The binder covers a largely helical patch of YhbY, a ribosome assembly RNA-binding protein from Gammaproteobacteria. Acidic side chains dominate this surface, interspersed with alanines, a methionine and a tryptophan. The binder, a 90-residue miniprotein, meets it mainly through its second and third helices.

Target sequence: MLSNPQVRHLRSLAHHLDAMLQTGDKGLTEAVQKEISIALSAHELIKVKLNAERDERAAMTDEIVAWQQCELVQSIGKTIVLYKHNSKAPKITLPKA

Starting binder sequence: MKEELKKEGEEILKKYLKVSKDYSERRKKYIERSFKRGLEEAFKEGKPKHLEVLINIMIQKLKNAKGEEKKEVSKRLKEYLKFFEKVMYQ

Structure prediction before any mutation:
Amino acid sequence: MLSNPQVRHLRSLAHHLDAMLQTGDKGLTEAVQKEISIALSAHELIKVKLNAERDERAAMTDEIVAWQQCELVQSIGKTIVLYKHNSKAPKITLPKA
Amino acid sequence: MKEELKKEGEEILKKYLKVSKDYSERRKKYIERSFKRGLEEAFKEGKPKHLEVLINIMIQKLKNAKGEEKKEVSKRLKEYLKFFEKVMYQ
């Protein structure tokens, strides 16, 4: 569980990111979930564009967080920011809780 | 694949969506489509992950639920877990 200082830190880092992935016509396929998993493992912090309407994006976000077992850091428009610690290859140093 | 088991899962989902008053109709429709994809993957390809994801979603909703909603969500989660067990041991 991320603390408030940790979330603020991640949001600051994410401000400079471009969306690394986006959903296509088929939505959240297993292939898309694999791409998200690979990106989270490589970068720990990623931006994903959800090409859907607001209510569908909410459901997609729940599905991604549950599938990936990651943290939702931020949701702005059609973009979500996801964080998952990679203990084997850490990329981001979080501030103290 | 057993058509009766697929119908069982669909009915449990309908009941869960009825008690989930914070879900819009568009959100409910998306969840139904995702679940239908999950059924096809589980029964045709042996890939139950989409069905398993709903367990985690229900658990998160249960943690945030209060009063009568908590009882209803808990009941639907218990039914869904029994359904999921049947899918895994087909």
């Amino acid at each position: 569980m991320l603390s408030n200082p940790q979330v603020r830190h991640l949001r600051s880092l994410a401000h400079h990111l471009d969306a690394m992935l986006q959903t296509g016509d088929k939505g959240l396929t297993e292939a898309v979930q694999k791409e998200i998993s690979i990106a989270l493992s490589a970068h720990e912090l990623i931006k994903v564009k959800l090409n859907a309407e607001r209510d569908e994006r909410a459901a997609m976000t729940d599905e991604i967080v549950a599938w990936q077992q990651c943290e939702l850091v931020q949701s702005i428009g059609k973009t979500i920011v996801l964080y998952k610690h990679n203990s084997k290859a850490p990329k981001i140093t979080l501030p103290k809780a | 694949m057993k058509e009766e088991l697929k119908k069982e899962g669909e009915e449990i989902l309908k009941k869960y969506l009825k008690v989930s008053k914070d879900y819009s109709e568009r959100r409910k429709k998306y969840i139904e489509r995702s679940f239908k994809r999950g059924l096809e993957e589980a029964f045709k390809e042996g890939k139950p992950k989409h069905l398993e994801v709903l367990i985690n979603i229900m658990i998160q909703k249960l943690k945030n639920a209060k009063g009568e909603e908590k009882k209803e969500v808990s009941k639907r989660l218990k039914e869904y877990l029994k359904f999921f067990e049947k899918v895994m041991y087909q």

All structures here are computer models, and every effect on binding is predicted from them rather than measured. Each step makes one replacement in the baseline, the best binder so far.

## Step 1: K49F

Problem: The binder's Lys49, in helix 3, rests against the target's Trp67. Is K49F likely to make the binder stickier?

Solution: No, likely far less sticky. The model finds no reliable placement for the variant, so there is no sign of a useful pairing between the aromatic rings.

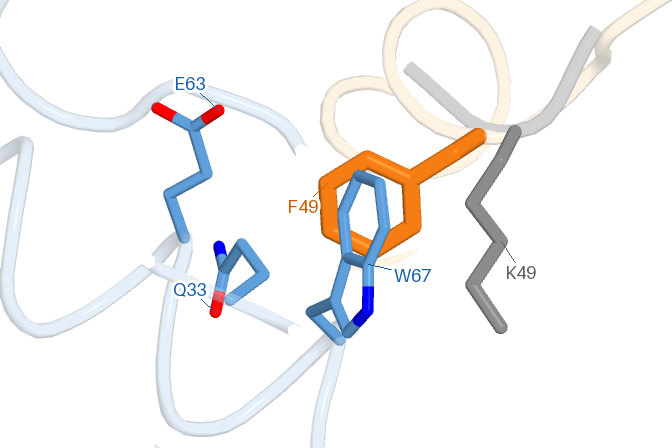
K49F, with the old side chain in gray, the new one in orange, and target residues Gln33, Glu63 and Trp67 in blue. In every panel, a dashed line is a polar contact in that particular model; the text follows the consensus of the predictions, so the two can differ.

## Step 2: R33T

Problem: Arg33, in binder helix 2, forms a salt bridge with the target's Glu56. Should the R33T variant bind more tightly or more loosely than the baseline?

Solution: Much more loosely, by prediction, and its position is uncertain. Threonine is short and neutral, so the likely cost is the salt bridge.

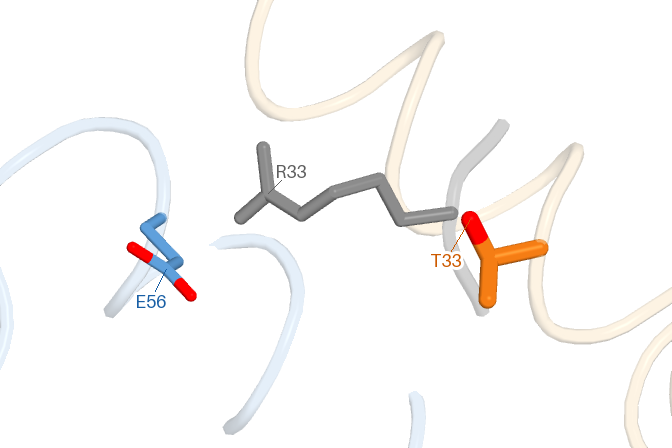
R33T beside the target's Glu56.

## Step 3: K49T

Problem: The binder's Lys49 still lies against target Trp67. Would swapping the baseline for the K49T variant improve predicted binding?

Solution: No, it is a large setback, with no dependable complex. Threonine may lack the reach to cover the tryptophan, and it also removes a positive charge near an acidic surface.

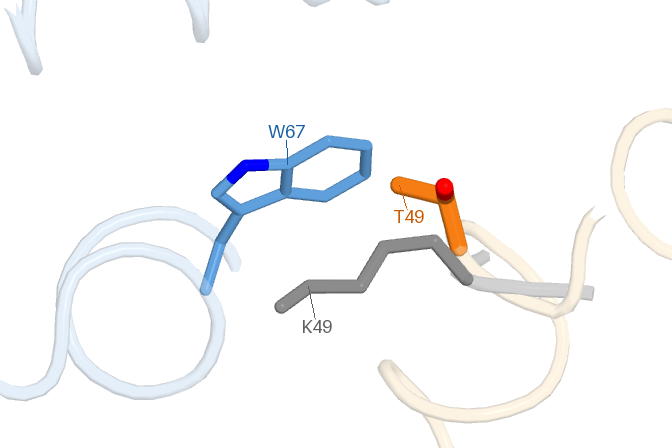
K49T beside the target's Trp67.

## Step 4: Y30P

Problem: Tyr30, in binder helix 2, sits against target Glu56, Ala59 and Met60 and hydrogen-bonds to Glu63. Would Y30P leave the design binding any differently?

Solution: Yes, far more weakly in the prediction, which settles on no clear arrangement. Proline lacks both ring and hydroxyl, and probably distorts the helix too.

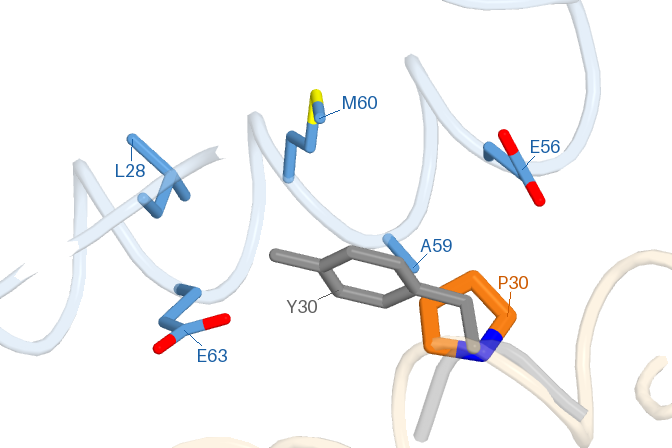
Y30P with target residues Glu56, Ala59, Met60 and Glu63.

## Step 5: Y30S

Problem: The binder's Tyr30 offers its ring to the target patch around Ala59 and its hydroxyl to Glu63. Does Y30S impair binding?

Solution: Yes, predicted binding is severely impaired, and the variant cannot be placed with confidence. Serine has a hydroxyl, but is probably too short to reach the glutamate or cover the patch.

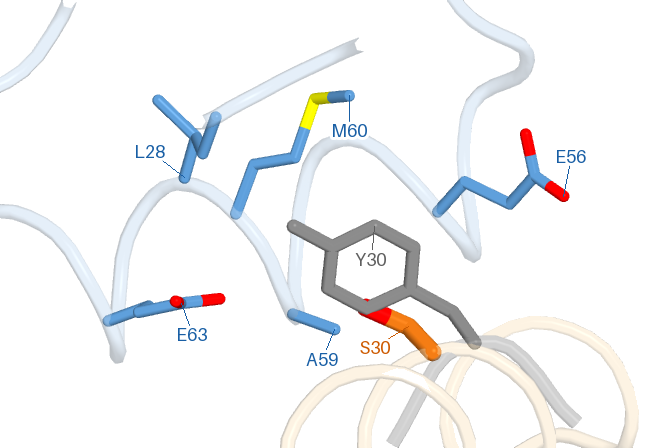
Y30S with target residues Glu56, Ala59, Met60 and Glu63.

## Step 6: K49V

Problem: K49V puts a compact hydrophobic residue where the binder's lysine meets target Trp67. Is the result likely to be stickier?

Solution: No, likely much less sticky, with no trustworthy bound structure. Aromatic, small polar and small hydrophobic replacements all fare poorly, suggesting that lysine's flexible length, its charge, or both matter.

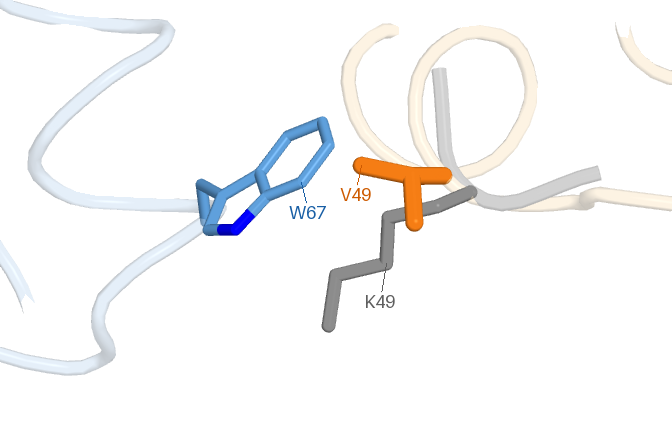
K49V beside the target's Trp67.

## Step 7: I31L

Problem: Ile31, in binder helix 2, only grazes the target's Ala59. Would trading the baseline for I31L be an improvement?

Solution: No, it is a major predicted setback, and the docking becomes uncertain. So faint a contact does not explain this, though leucine's different branching might disturb the binder's own packing.

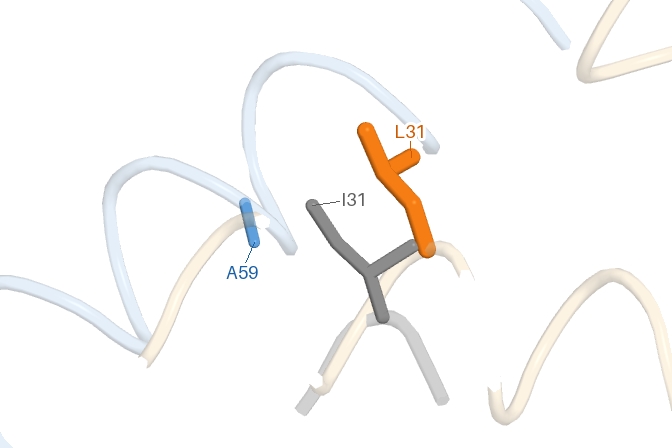
I31L beside the target's Ala59.

## Step 8: N56L

Problem: Asn56, in binder helix 3, makes only glancing contact with target Ala66 and Gln69. Would the N56L variant bind any differently from the baseline?

Solution: Yes, it is predicted to bind far more strongly, and it becomes the baseline. Leu56 now nestles against target Ala66. A nonpolar side chain probably suits that methyl group better than an amide, which is costly to pull out of water.

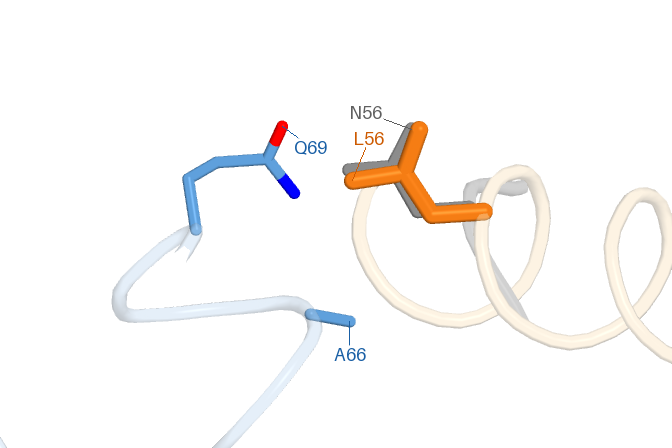
N56L with target residues Ala66 and Gln69.

## Step 9: Y30F

Problem: In the new baseline, binder Tyr30 contacts target Glu56, Ala59, Met60 and Glu63, hydrogen-bonding to the last. Does Y30F impair binding?

Solution: Yes, modelled binding suffers greatly, and no convincing complex emerges. Only the hydroxyl is removed, so the ring alone seems insufficient. Taken with the serine and proline results, this suggests that the position needs both ring and polar tip.

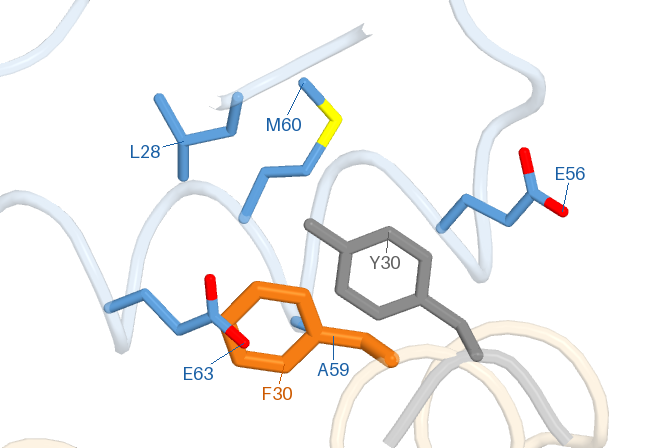
Y30F with target residues Glu56, Ala59, Met60 and Glu63.

## Step 10: K49F with Leu56 present

Problem: Binder Lys49 leans on target Trp67 in this baseline too. Does K49F impair binding here?

Solution: Yes, predicted binding is sharply impaired. Phe49 touches target Thr29, Glu30, Gln33 and Trp67, and binder Leu56 also reaches Trp67. However, binder Arg27 loses contact with target Asp55, binder Ser34 loses its hydrogen bond to target Glu63, and binder Lys47 loses its salt bridge to target Glu30. The ring apparently gains local packing by shifting the interface at the expense of polar pairings.

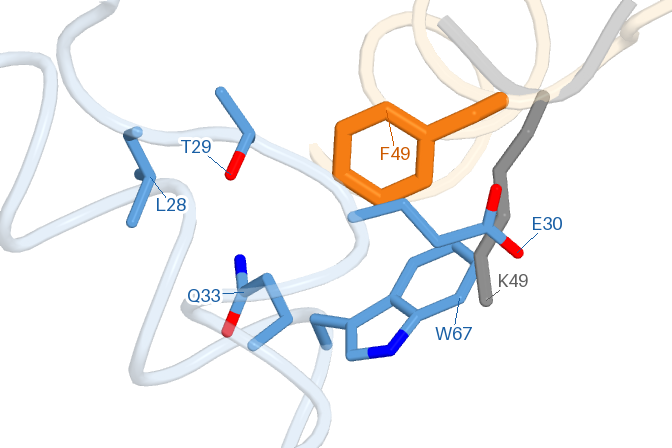
K49F with target residues Thr29, Glu30, Gln33 and Trp67.

## Step 11: R27I

Problem: Arg27, in binder helix 2, lies along target Asp55 and Ala58 and forms a salt bridge with Asp62. Is R27I likely to make the binder stickier?

Solution: No, likely far less sticky, and how it would sit is unclear. Isoleucine cannot form the salt bridge and probably fits poorly among these aspartates.

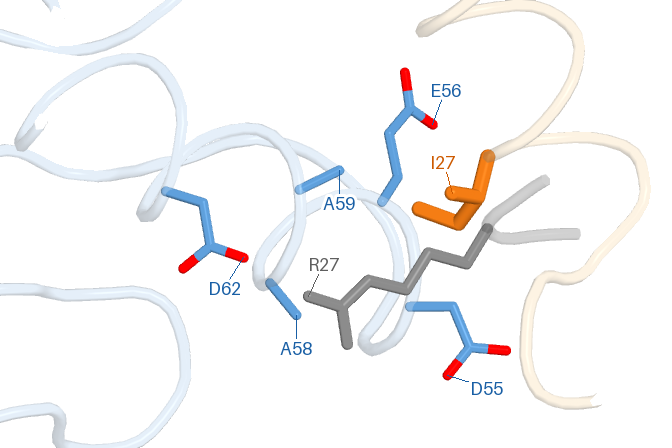
R27I with target residues Asp55, Ala58 and Asp62.

## Step 12: R37Q

Problem: Arg37, in binder helix 2, just brushes the target's Lys26. Is the R37Q variant expected to bind more tightly or more loosely?

Solution: Neither; it is predicted to bind about as well, and the baseline keeps Arg37. Gln37 makes no consistent contact with the target, which suggests that the arginine's light touch contributes little.

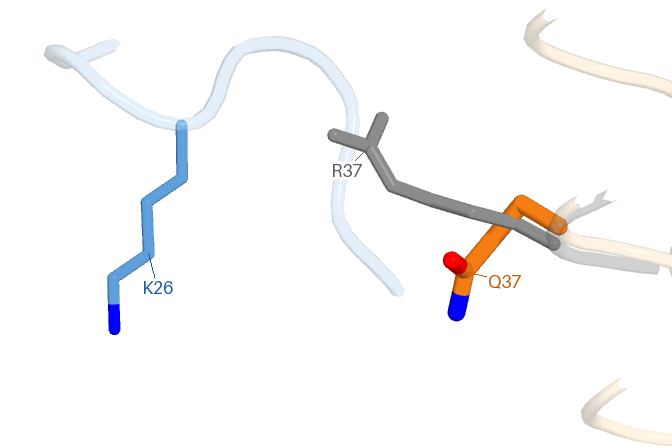
R37Q beside the target's Lys26.

## Step 13: R26Y

Problem: Arg26, in binder helix 2, rests on target Glu53 in this baseline. Would switching to R26Y improve binding?

Solution: No, the prediction is a large setback, without a well-defined binding position. A flexible, positive side chain plausibly suits this acidic edge better than a neutral ring.

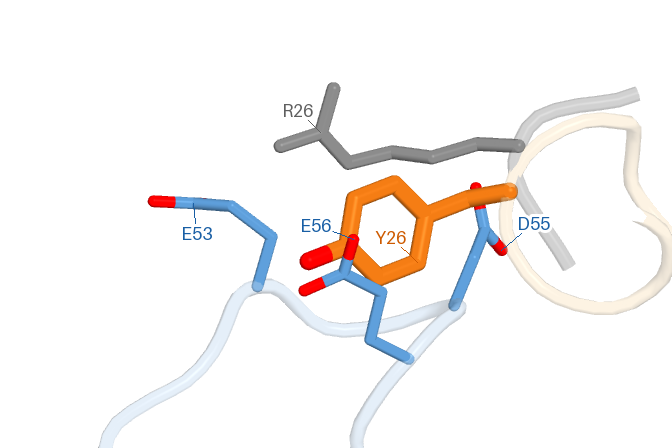
R26Y with target residues Glu53, Asp55 and Glu56.

## Step 14: R37G

Problem: Binder Arg37 has only its marginal contact with target Lys26. Would R37G leave the design binding any differently?

Solution: Yes, much more weakly according to the model, which cannot seat it reliably. Since glutamine is tolerated, lost charge is an unlikely cause. More probably, glycine's flexible backbone destabilizes helix 2.

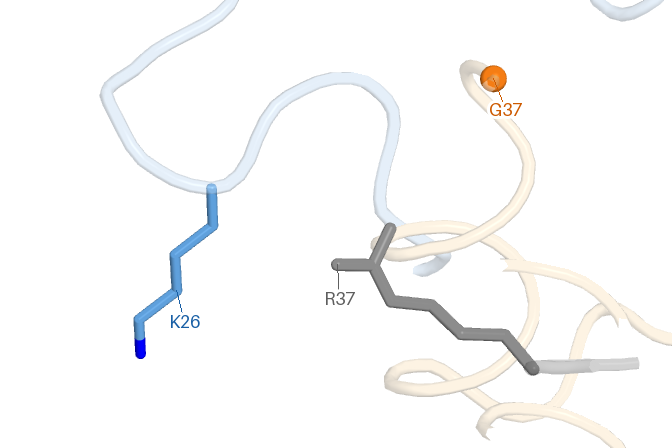
R37G beside the target's Lys26.

## Step 15: L56A

Problem: Binder Leu56 presses against target Ala66. Does L56A impair binding?

Solution: Yes, computed binding is heavily impaired, and the complex is poorly defined. Alanine is nonpolar and favors helices, so leucine's advantage probably also depends on having the bulk to reach the target.

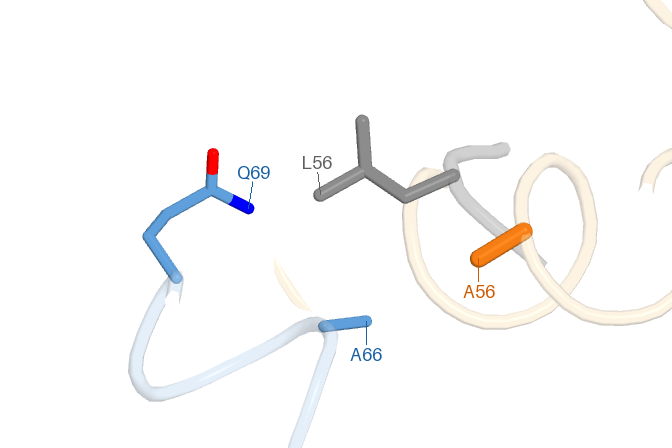
L56A with target residues Ala66 and Gln69.

## Step 16: H50M

Problem: His50, in binder helix 3, lies against the target's Trp67. Is H50M likely to make the binder stickier?

Solution: Yes, likely stickier, and the variant becomes the baseline. Met50 packs against target Glu63 instead, while binder Tyr30 loses its hydrogen bond to that glutamate. Flexible methionine may fit well enough to outweigh the loss. That bond alone may therefore not explain the Y30F result.

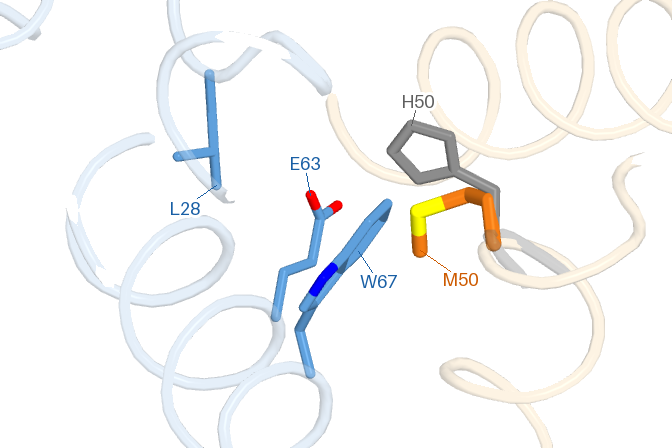
H50M with target residues Leu28, Glu63 and Trp67.

## What this target wants

The best design carries N56L and H50M and is predicted to bind far better than the starting binder, with a confidently modelled interface.

Final binder sequence: MKEELKKEGEEILKKYLKVSKDYSERRKKYIERSFKRGLEEAFKEGKPKMLEVLILIMIQKLKNAKGEEKKEVSKRLKEYLKFFEKVMYQ

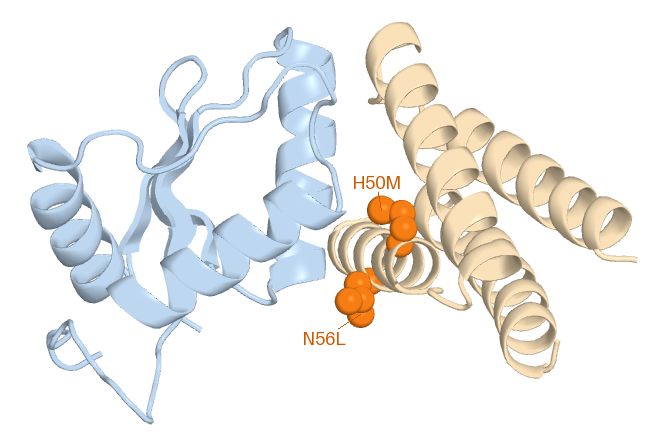
The whole final complex, with the target in pale blue, the binder in pale orange, and the binder's Met50 and Leu56 side chains as orange spheres.

On binder helix 2, the predictions favor long, positive side chains facing the target's acids: Arg26 against Asp55 and Glu56, Arg27 paired with Asp62, and Arg33 paired with Glu56. They also favor tyrosine at binder position 30, over target Glu56, Ala59 and Met60. Binder Ser24 and Ser34 hydrogen-bond to target Asp55 and Glu63 respectively, though no step tests them.

On binder helix 3, they favor Lys49 against target Trp67, with sizeable nonpolar side chains nearby: Met50 against target Glu63 and, above all, Leu56 against target Ala66. The binder's untested Val53 and Ile57 complete this face.

The predictions argue against trading the binder's interface arginines or Lys49 for neutral residues, trimming Tyr30 or Leu56, or putting proline or glycine into helix 2. They also favor keeping Ile31, a reminder that a residue with little target contact is not necessarily free to change.